The binder, a nanobody, covered a mostly helical surface of a bacterial acyl carrier protein homolog, where exposed leucines and a glycine lie among a serine, a glutamine and lysines.

Target sequence: MRELTSEIKKEIRDIVYDFFSEECEVDINELNDNTSVVDDLDGDSLMLIELVDILKKKYSLNIQLQSIGKYLLKNPAETLEKVVQTTYLLYEYENDITNVGEK

Starting nanobody: EVQLVESGGGVVQPGGSLRLSCAASGFTISDSLIYWYRQAAGIERELIASIFLFDALIYVDSVKGRFTISRDNSENTMYLQMNSLRAEDTGLYYCAALVLLDDEVDEYWGQGTLVTVSS

In silico complex, binder last:
């Protein structure tokens, strides 16, 4: 489990916003936490996988596609806020994200 | 009950092709995340291809352009077409699925089918 510092949170948030701004050709000033990935940006799950791959390379994370799928099937990331929160968890827990929120 | 049954493995020369099949029962493959993995001797099982959320096709670099994952929803079967096979493709090939049933995500695996690439 990795330490999720305020500086890492800012870096990840900037990466997420820059990614969707560039891939969807939308001015970054028009994006916010309530922006819908599908409805507002016409985004899909391939974009999420590309985003995760960027994070894996930047931070040398070990994240299996199966772990991402298992988490997202139960925890859809339909807004930029949820995408950011999901990427925080992927940084912090890597493959152990599948255990987050279990009671 | 959920089952995945692989078939189509065998011995093939380098540069050859094989088509692997994975017949599913107990769930609908169009509603699931589906994967092909392979395992060479002494190595951890590795993901090679997936049909992911919203039908996104994902391949690892070592198979990209040579392997094609697909499915036939009417036969409830997924496939892996393997072309331009190399000696390093030798291994045990598994299909797998993540299935959401009754708010639980369960992982299912086939028993594997052996692919040998040898001259």
């Amino acid at each position: 489990m990795r330490e999720l510092t305020s500086e890492i949170k800012k870096e990840i948030r900037d990466i997420v916003y820059d990614f969707f701004s560039e891939e969807c050709e939308v001015d970054i000033n028009e994006l916010n936490d309530n922006t819908s990935v599908v409805d507002d940006l016409d985004g899909d799950s391939l974009m999420l996988i590309e985003l995760v791959d960027i994070l894996k390379k930047k931070y040398s994370l070990n994240i299996q596609l199966q772990s991402i799928g298992k988490y997202l099937l139960k925890n859809p990331a339909e807004t930029l806020e949820k995408v950011v929160q999901t990427t925080y968890l992927l940084y912090e827990y890597e493959n152990d994200i599948t255990n987050v929120g279990e009671k | 009950e959920v089952q995945l049954v692989e078939s189509g493995g065998g011995v093939v020369q380098p540069g050859g092709s094989l088509r692997l099949s994975c017949a599913a029962s107990g769930f609908t493959i169009s509603d699931s995340l589906i994967y092909w993995y392979r395992q060479a001797a002494g190595i951890e099982r590795e993901l090679i291809a997936s049909i992911f959320l919203f039908d996104a096709l994902i391949y690892v670099d070592s198979v990209k352009g040579r392997f094609t994952i697909s499915r036939d929803n009417s036969e409830n079967t997924m496939y892996l077409q393997m072309n331009s096979l190399r000696a390093e493709d030798t291994g045990l090939y598994y299909c797998a699925a993540l299935v959401l049933l009754d708010d639980e995500v369960d992982e299912y695996w086939g028993q594997g089918t052996l692919v040998t690439v040898s001259s």

Initially, CDR2 lay over target S45, L46, I49 and the stretch from L65 to L72. CDR1 and the framework met target L65, Q66, G69 and L73, while CDR3 extended to target K70 and K74. All structures and outcomes were computed rather than measured, and experiments might disagree. Each trial mutated the incumbent, the best design up to that point. Residues belong to the binder unless marked as the target's.

Trial 1 introduced F54D in CDR2, where F54 only grazed target S45. Due to this mutation, the predicted interaction was reinforced, and the variant became the incumbent. D54 hydrogen-bonded to the backbone of target S45, suggesting that a small acceptor suited this polar spot better than a little-used aromatic ring.

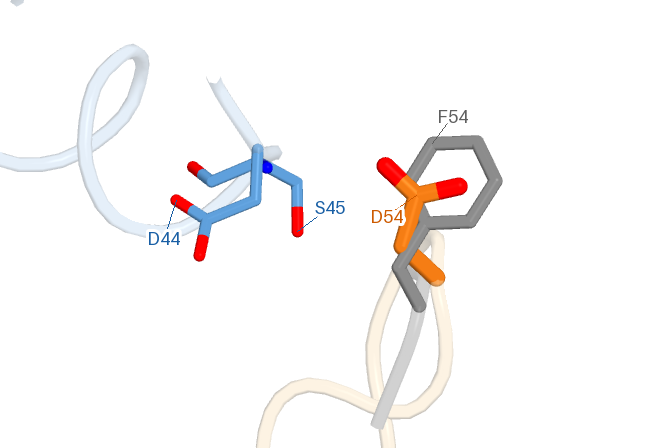
F54D beside target D44 and S45, with the old side chain gray, the new one orange and target residues blue. These views use one predicted model apiece and draw its polar contacts as dashes; the text goes by what most predictions agree on, which may be fewer bonds.

Trial 2 tested A56G+E104L+V105T. A56 had rested on target L46, E104 had brushed target K74, and V105 had lain against target K70, L73 and K74. After these mutations, the binder was predicted to hold on far more loosely than the incumbent. No reliable pose emerged, so the loss of nonpolar packing at 56 and 105 remained only a possible cause.

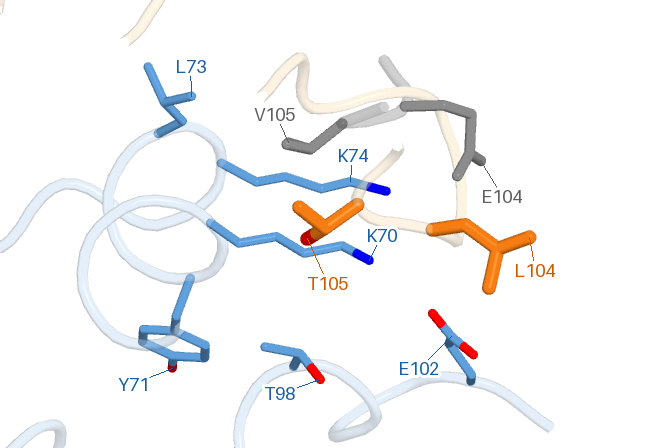
V105T and E104L, laid onto the incumbent's pose, near target K70, L73 and K74.

Trial 3 made L98D+E107D in CDR3. L98 had touched target Q66, G69 and K70, whereas E107 had no lasting partner. When the pair was applied, modelled contact with the target strengthened greatly, and both were carried forward. D98 hydrogen-bonded to target Q66 and stayed against target K70, with which D107 formed a salt bridge. L100 gained target L73, while Y35 left target L65. Placing carboxylates around the positively charged lysine probably helped, although this trial did not separate their contributions.

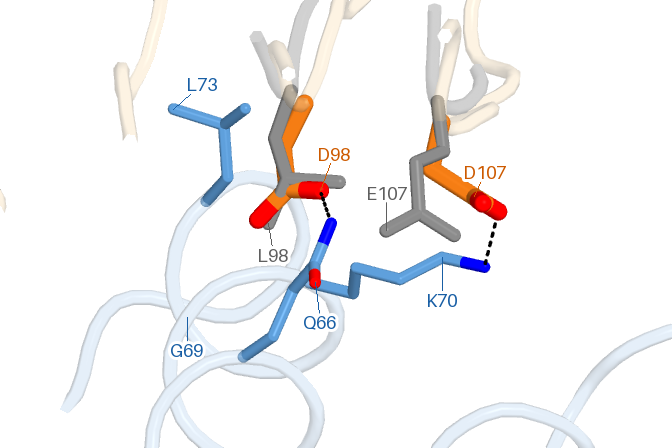
L98D+E107D with target Q66, G69, K70 and L73.

Trial 4 introduced D31E in CDR1, where D31 skimmed target L73. The predicted interaction was undisturbed by the mutation, and the incumbent was retained. E31 was equally marginal, so the extra methylene apparently reached nothing useful.

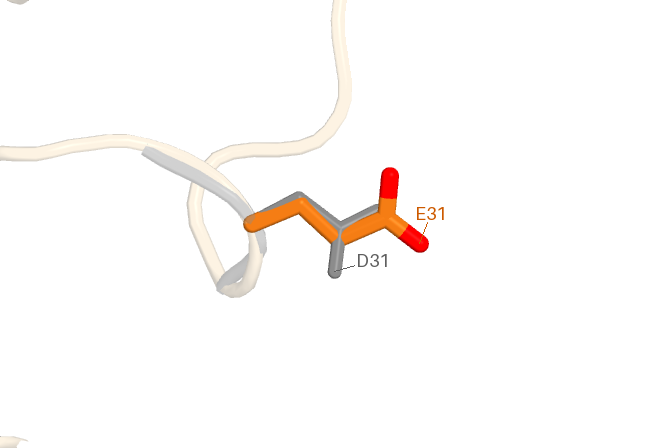
D31E, with no target residue near enough to draw.

Trial 5 tested L33F+D98A. L33 had covered target G69 and L73, and D98 had engaged target Q66 and K70. After these mutations, the modelled hold was much looser than the incumbent's. F33 kept the same partners, but A98 merely grazed target L73. The D107 salt bridge and the D54 hydrogen bond also disappeared. Removing the carboxylate at 98 was a plausible cause, though the bulkier F33 may have contributed.

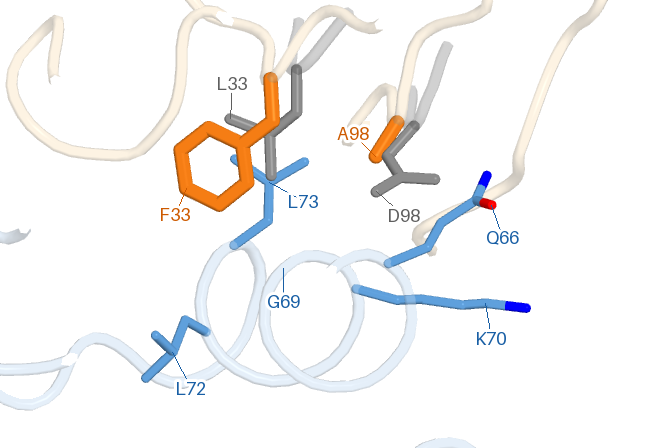
L33F+D98A with target Q66, G69, K70 and L73.

Trial 6 combined L33N+L53Y+L101R. L33 had lain on target G69 and L73, L53 had touched target L72 and L73 while its backbone bonded to target S45, and L101 had no persistent contact. When these were applied, predicted contact strengthened, and all three entered the incumbent. N33 hydrogen-bonded to the backbone of target G69, which the absence of a side chain leaves accessible. Y53 kept the leucine contacts without the backbone bond, D54 added a bond to the side chain of target S45, and L100 reached target K74, although some packing by F52, D98 and V105 lapsed. Since R101 remained unengaged, positions 33 and 53 were the likelier contributors.

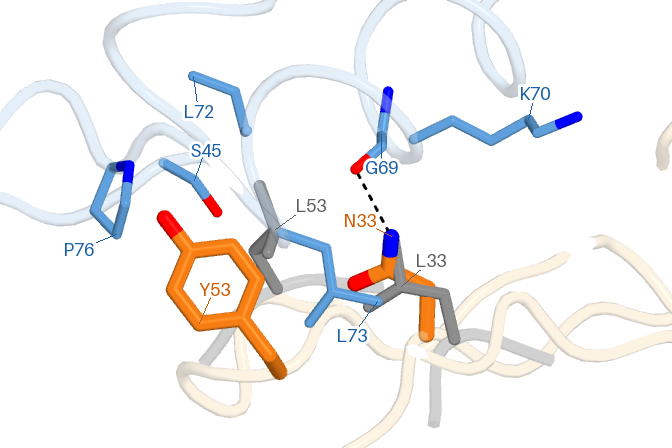
L53Y and L33N with target S45, G69, L72 and L73.

Trial 7 made F52Y+V105Y. F52 had nestled against target I49, L65 and G69, and V105 against target K70 and L73. Due to this pair, the computed interaction was severely undermined. Y52 and Y105 hydrogen-bonded to the backbones of target L65 and T98, respectively, but gave up packing against target L65 and L73. The new bonds apparently could not replace a close nonpolar fit.

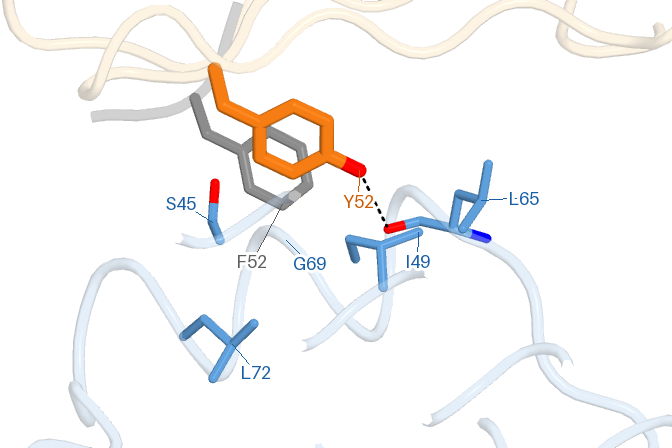
F52Y with target I49, L65 and G69.

Trial 8 introduced E104V at a CDR3 position without stable target contact. After the mutation, the binder was expected to hold on about as tightly as the incumbent, which stayed. V104 likewise found no partner, consistent with a side chain outside the interface.

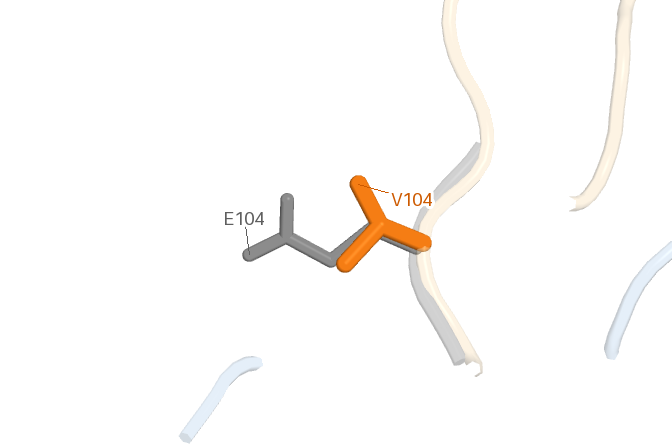
E104V, with no target residue close enough to show.

Trial 9 tested D31E+Y53L. D31 had only brushed target L73, while Y53 had spanned target L72 and L73. When both were applied, modelled contact weakened. L53 retained only target L73, E31 stayed peripheral, and N33 stopped packing against target G69. Because D31E alone had been neutral earlier, the loss of the broad tyrosine ring was the probable cause.

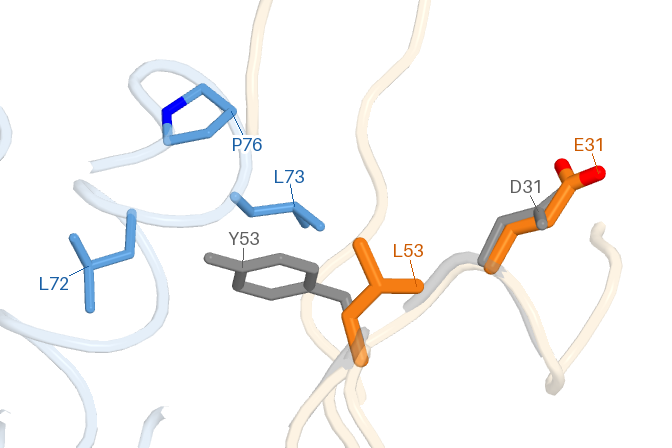
D31E+Y53L with target L72, L73 and P76.

Trial 10 combined I58W+D98E+D103Y. I58 had touched target L65, D98 had met target Q66 and K70, and the D103 backbone had bonded to target K74. Due to these mutations, the predicted interaction was undermined. W58 added target L46 and Y103 preserved the backbone bond, but E98 bonded to the backbone of target K70 instead of to target Q66, which Y37 also released. Disruption around that glutamine may have outweighed the added packing.

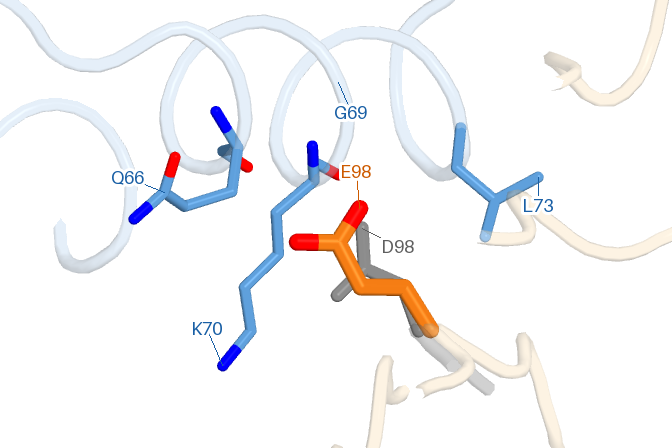
D98E with target Q66, G69, K70 and L73.

Trial 11 made the reversion D98L, replacing the aspartate that bonded to target Q66 and lay against target K70. After it, the binder was predicted to grip far more loosely than the incumbent. L98 still touched the lysine but could not hydrogen-bond, and N33, F52 and Y53 each lost packing. This single mutation isolated the value of D98, which probably lay in its hydrogen bond and its charge.

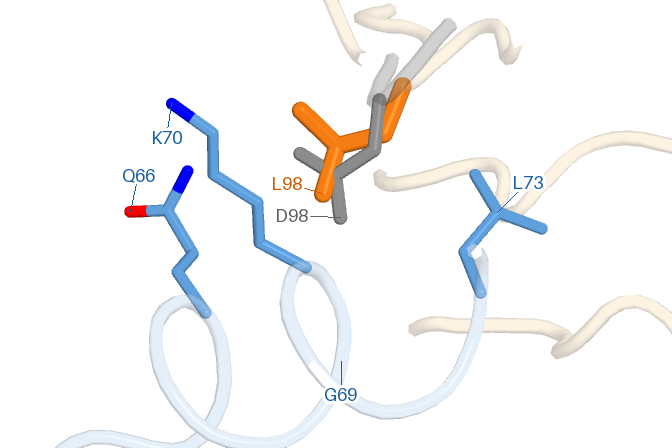
D98L beside target Q66, G69, K70 and L73.

Trial 12 tested F52Q+D54N+D98W. F52 had covered target I49, L65 and G69, while D54 and D98 had bonded to target S45 and Q66, respectively. When these were applied, computed contact weakened sharply. The binder could not be placed with confidence, leaving no contacts to interpret. Losing a hydrophobic ring, removing negative charges and crowding position 98 were all possible causes.

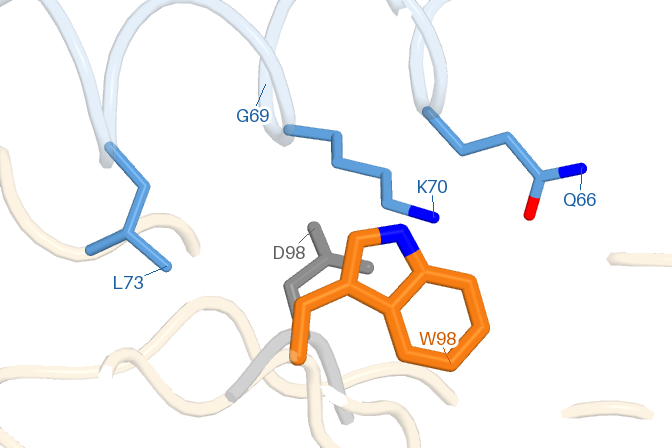
D98W with target Q66, G69, K70 and L73.

Trial 13 made S50I+L100M. S50 in CDR2 had scarcely reached target L65, and L100 in CDR3 had rested on target L73 and K74. Due to the pair, the modelled interaction was undermined. I50 settled on target L65 as F52 lost it, and M100 kept only target K74. N33 and Y37 also lost packing, despite gains elsewhere. The isoleucine may have displaced an existing contact rather than adding one.

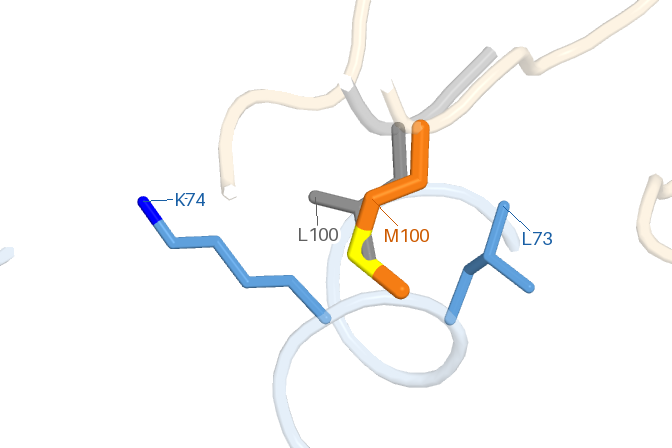
L100M with target L73 and K74.

Trial 14 applied D98M+D107G to the residues that supplied a hydrogen bond to target Q66 and the salt bridge to target K70. After these mutations, the predicted hold was looser than the incumbent's. M98 lay against both target residues, while G107 made no lasting contact. Nonpolar packing seemed an incomplete substitute for the polar interactions.

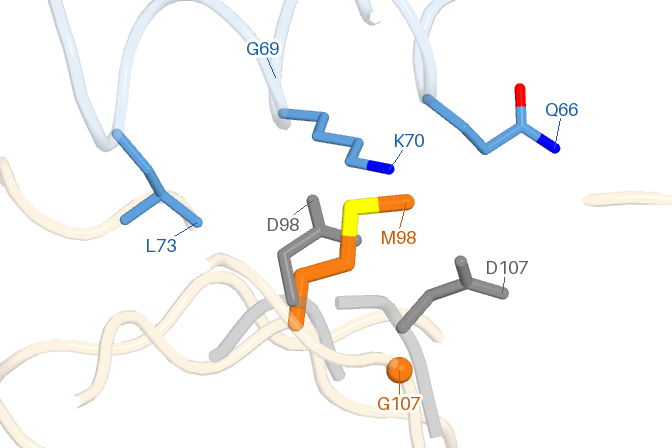
D98M+D107G with target Q66, G69, K70 and L73.

Trial 15 introduced D31I, where D31 lay at the fringe of target L73. When it was applied, computed contact persisted essentially unchanged, and the incumbent stood. I31 came no more into play than the acidic residues had, suggesting that side-chain chemistry mattered little here.

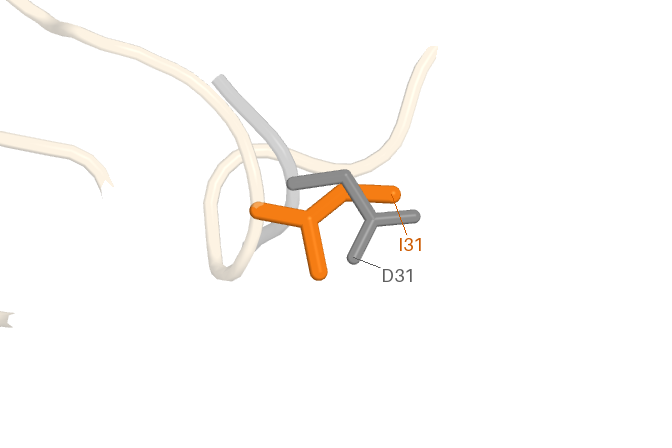
D31I, with no target residue within drawing range.

Trial 16 restored starting residues through N33L+Y53L+D54F. N33 had bonded to target G69, Y53 had covered target L72 and L73, and D54 had bonded to target S45. Due to these reversions, the predicted interaction was strongly undermined. Both leucines packed against the target, and L53 regained its backbone bond to target S45, but the side-chain hydrogen bonds from 33 and 54 were gone. Hydrophobic residues apparently served those polar sites poorly.

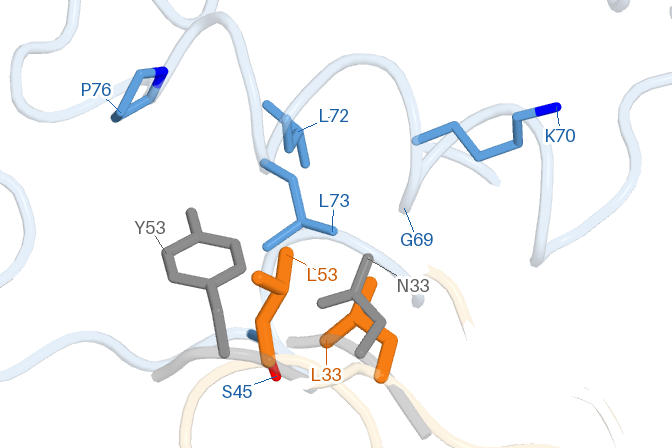
Y53L and N33L with target S45, G69, L72 and L73.

Trial 17 made D107Q at the salt bridge to target K70. After the mutation, the binder was expected to hold on more loosely than the incumbent. Q107 turned to target Q66, packing against it and forming a hydrogen bond. A neutral bond there seemed to be worth less than charge pairing with the lysine.

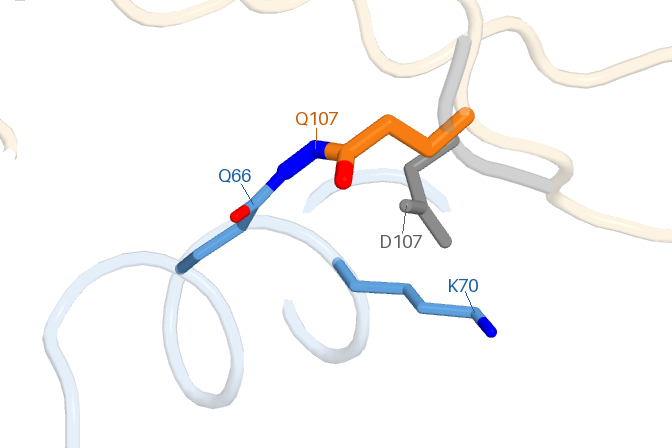
D107Q with target Q66 and K70.

Trial 18 tested Y53L+D54T. Y53 had lain across target L72 and L73, and D54 had bonded to the backbone and side chain of target S45. When the pair was applied, predicted contact weakened. L53 shifted to target S45 and L72, and T54 disengaged. Neighbouring D55 took up a hydrogen bond to target S45, which perhaps compensated in part.

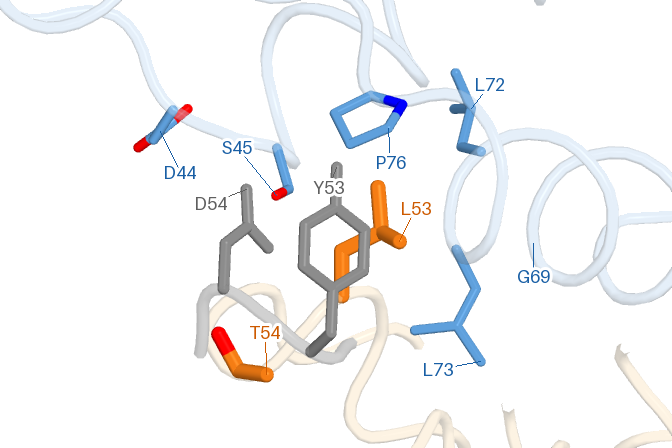
Y53L+D54T with target D44, S45, L72 and L73.

Trial 19 made N33Q+Y35K in CDR1. N33 had bonded to the backbone of target G69, and Y35 had leaned on target Q66. Due to these mutations, the computed interaction was greatly undermined. Q33 preserved the bond, but K35 found no stable partner, Y37 lost target Q66, and A56 lost target L46. This pointed to Y35K, although it was not tested alone.

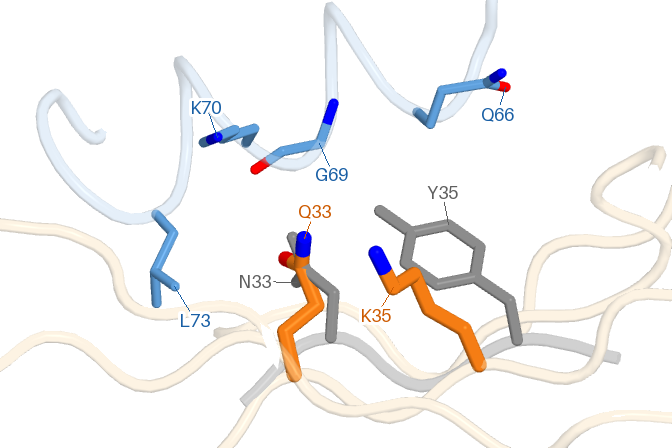
N33Q+Y35K with target Q66, G69, K70 and L73.

The best design overall arose in trial 6. It carried L33N+L53Y+F54D+L98D+L101R+E107D, had a confidently modelled interface, and was predicted to bind far better than the starting nanobody.

Final sequence: EVQLVESGGGVVQPGGSLRLSCAASGFTISDSNIYWYRQAAGIERELIASIFYDDALIYVDSVKGRFTISRDNSENTMYLQMNSLRAEDTGLYYCAADVLRDDEVDDYWGQGTLVTVSS

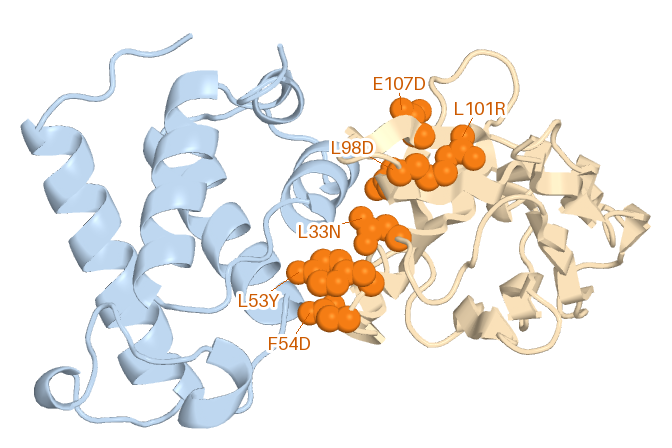
The final complex, with the target pale blue, the binder pale orange and side chains that differ from the start as orange spheres.

The predictions favored short polar side chains set among hydrophobic contacts. The clearest preferences, each supported by a single mutation, were for aspartate at 54 against target S45, at 98 against target Q66 and K70, and at 107 against target K70. Combined mutations suggested asparagine at 33 for the backbone of target G69, tyrosine at 53 over target L72 and L73, and keeping Y35 and Y37 around target Q66. They also supported nonpolar F52 on target I49 and L65, with L100 and V105 around target L73. Positions 31 and 104 tolerated the single substitutions tried, and 101 stayed out of contact. The predictions disfavored removing the interface carboxylates, disturbing the contacts around target Q66, and adding bulk or hydrogen bonds at the expense of existing nonpolar packing.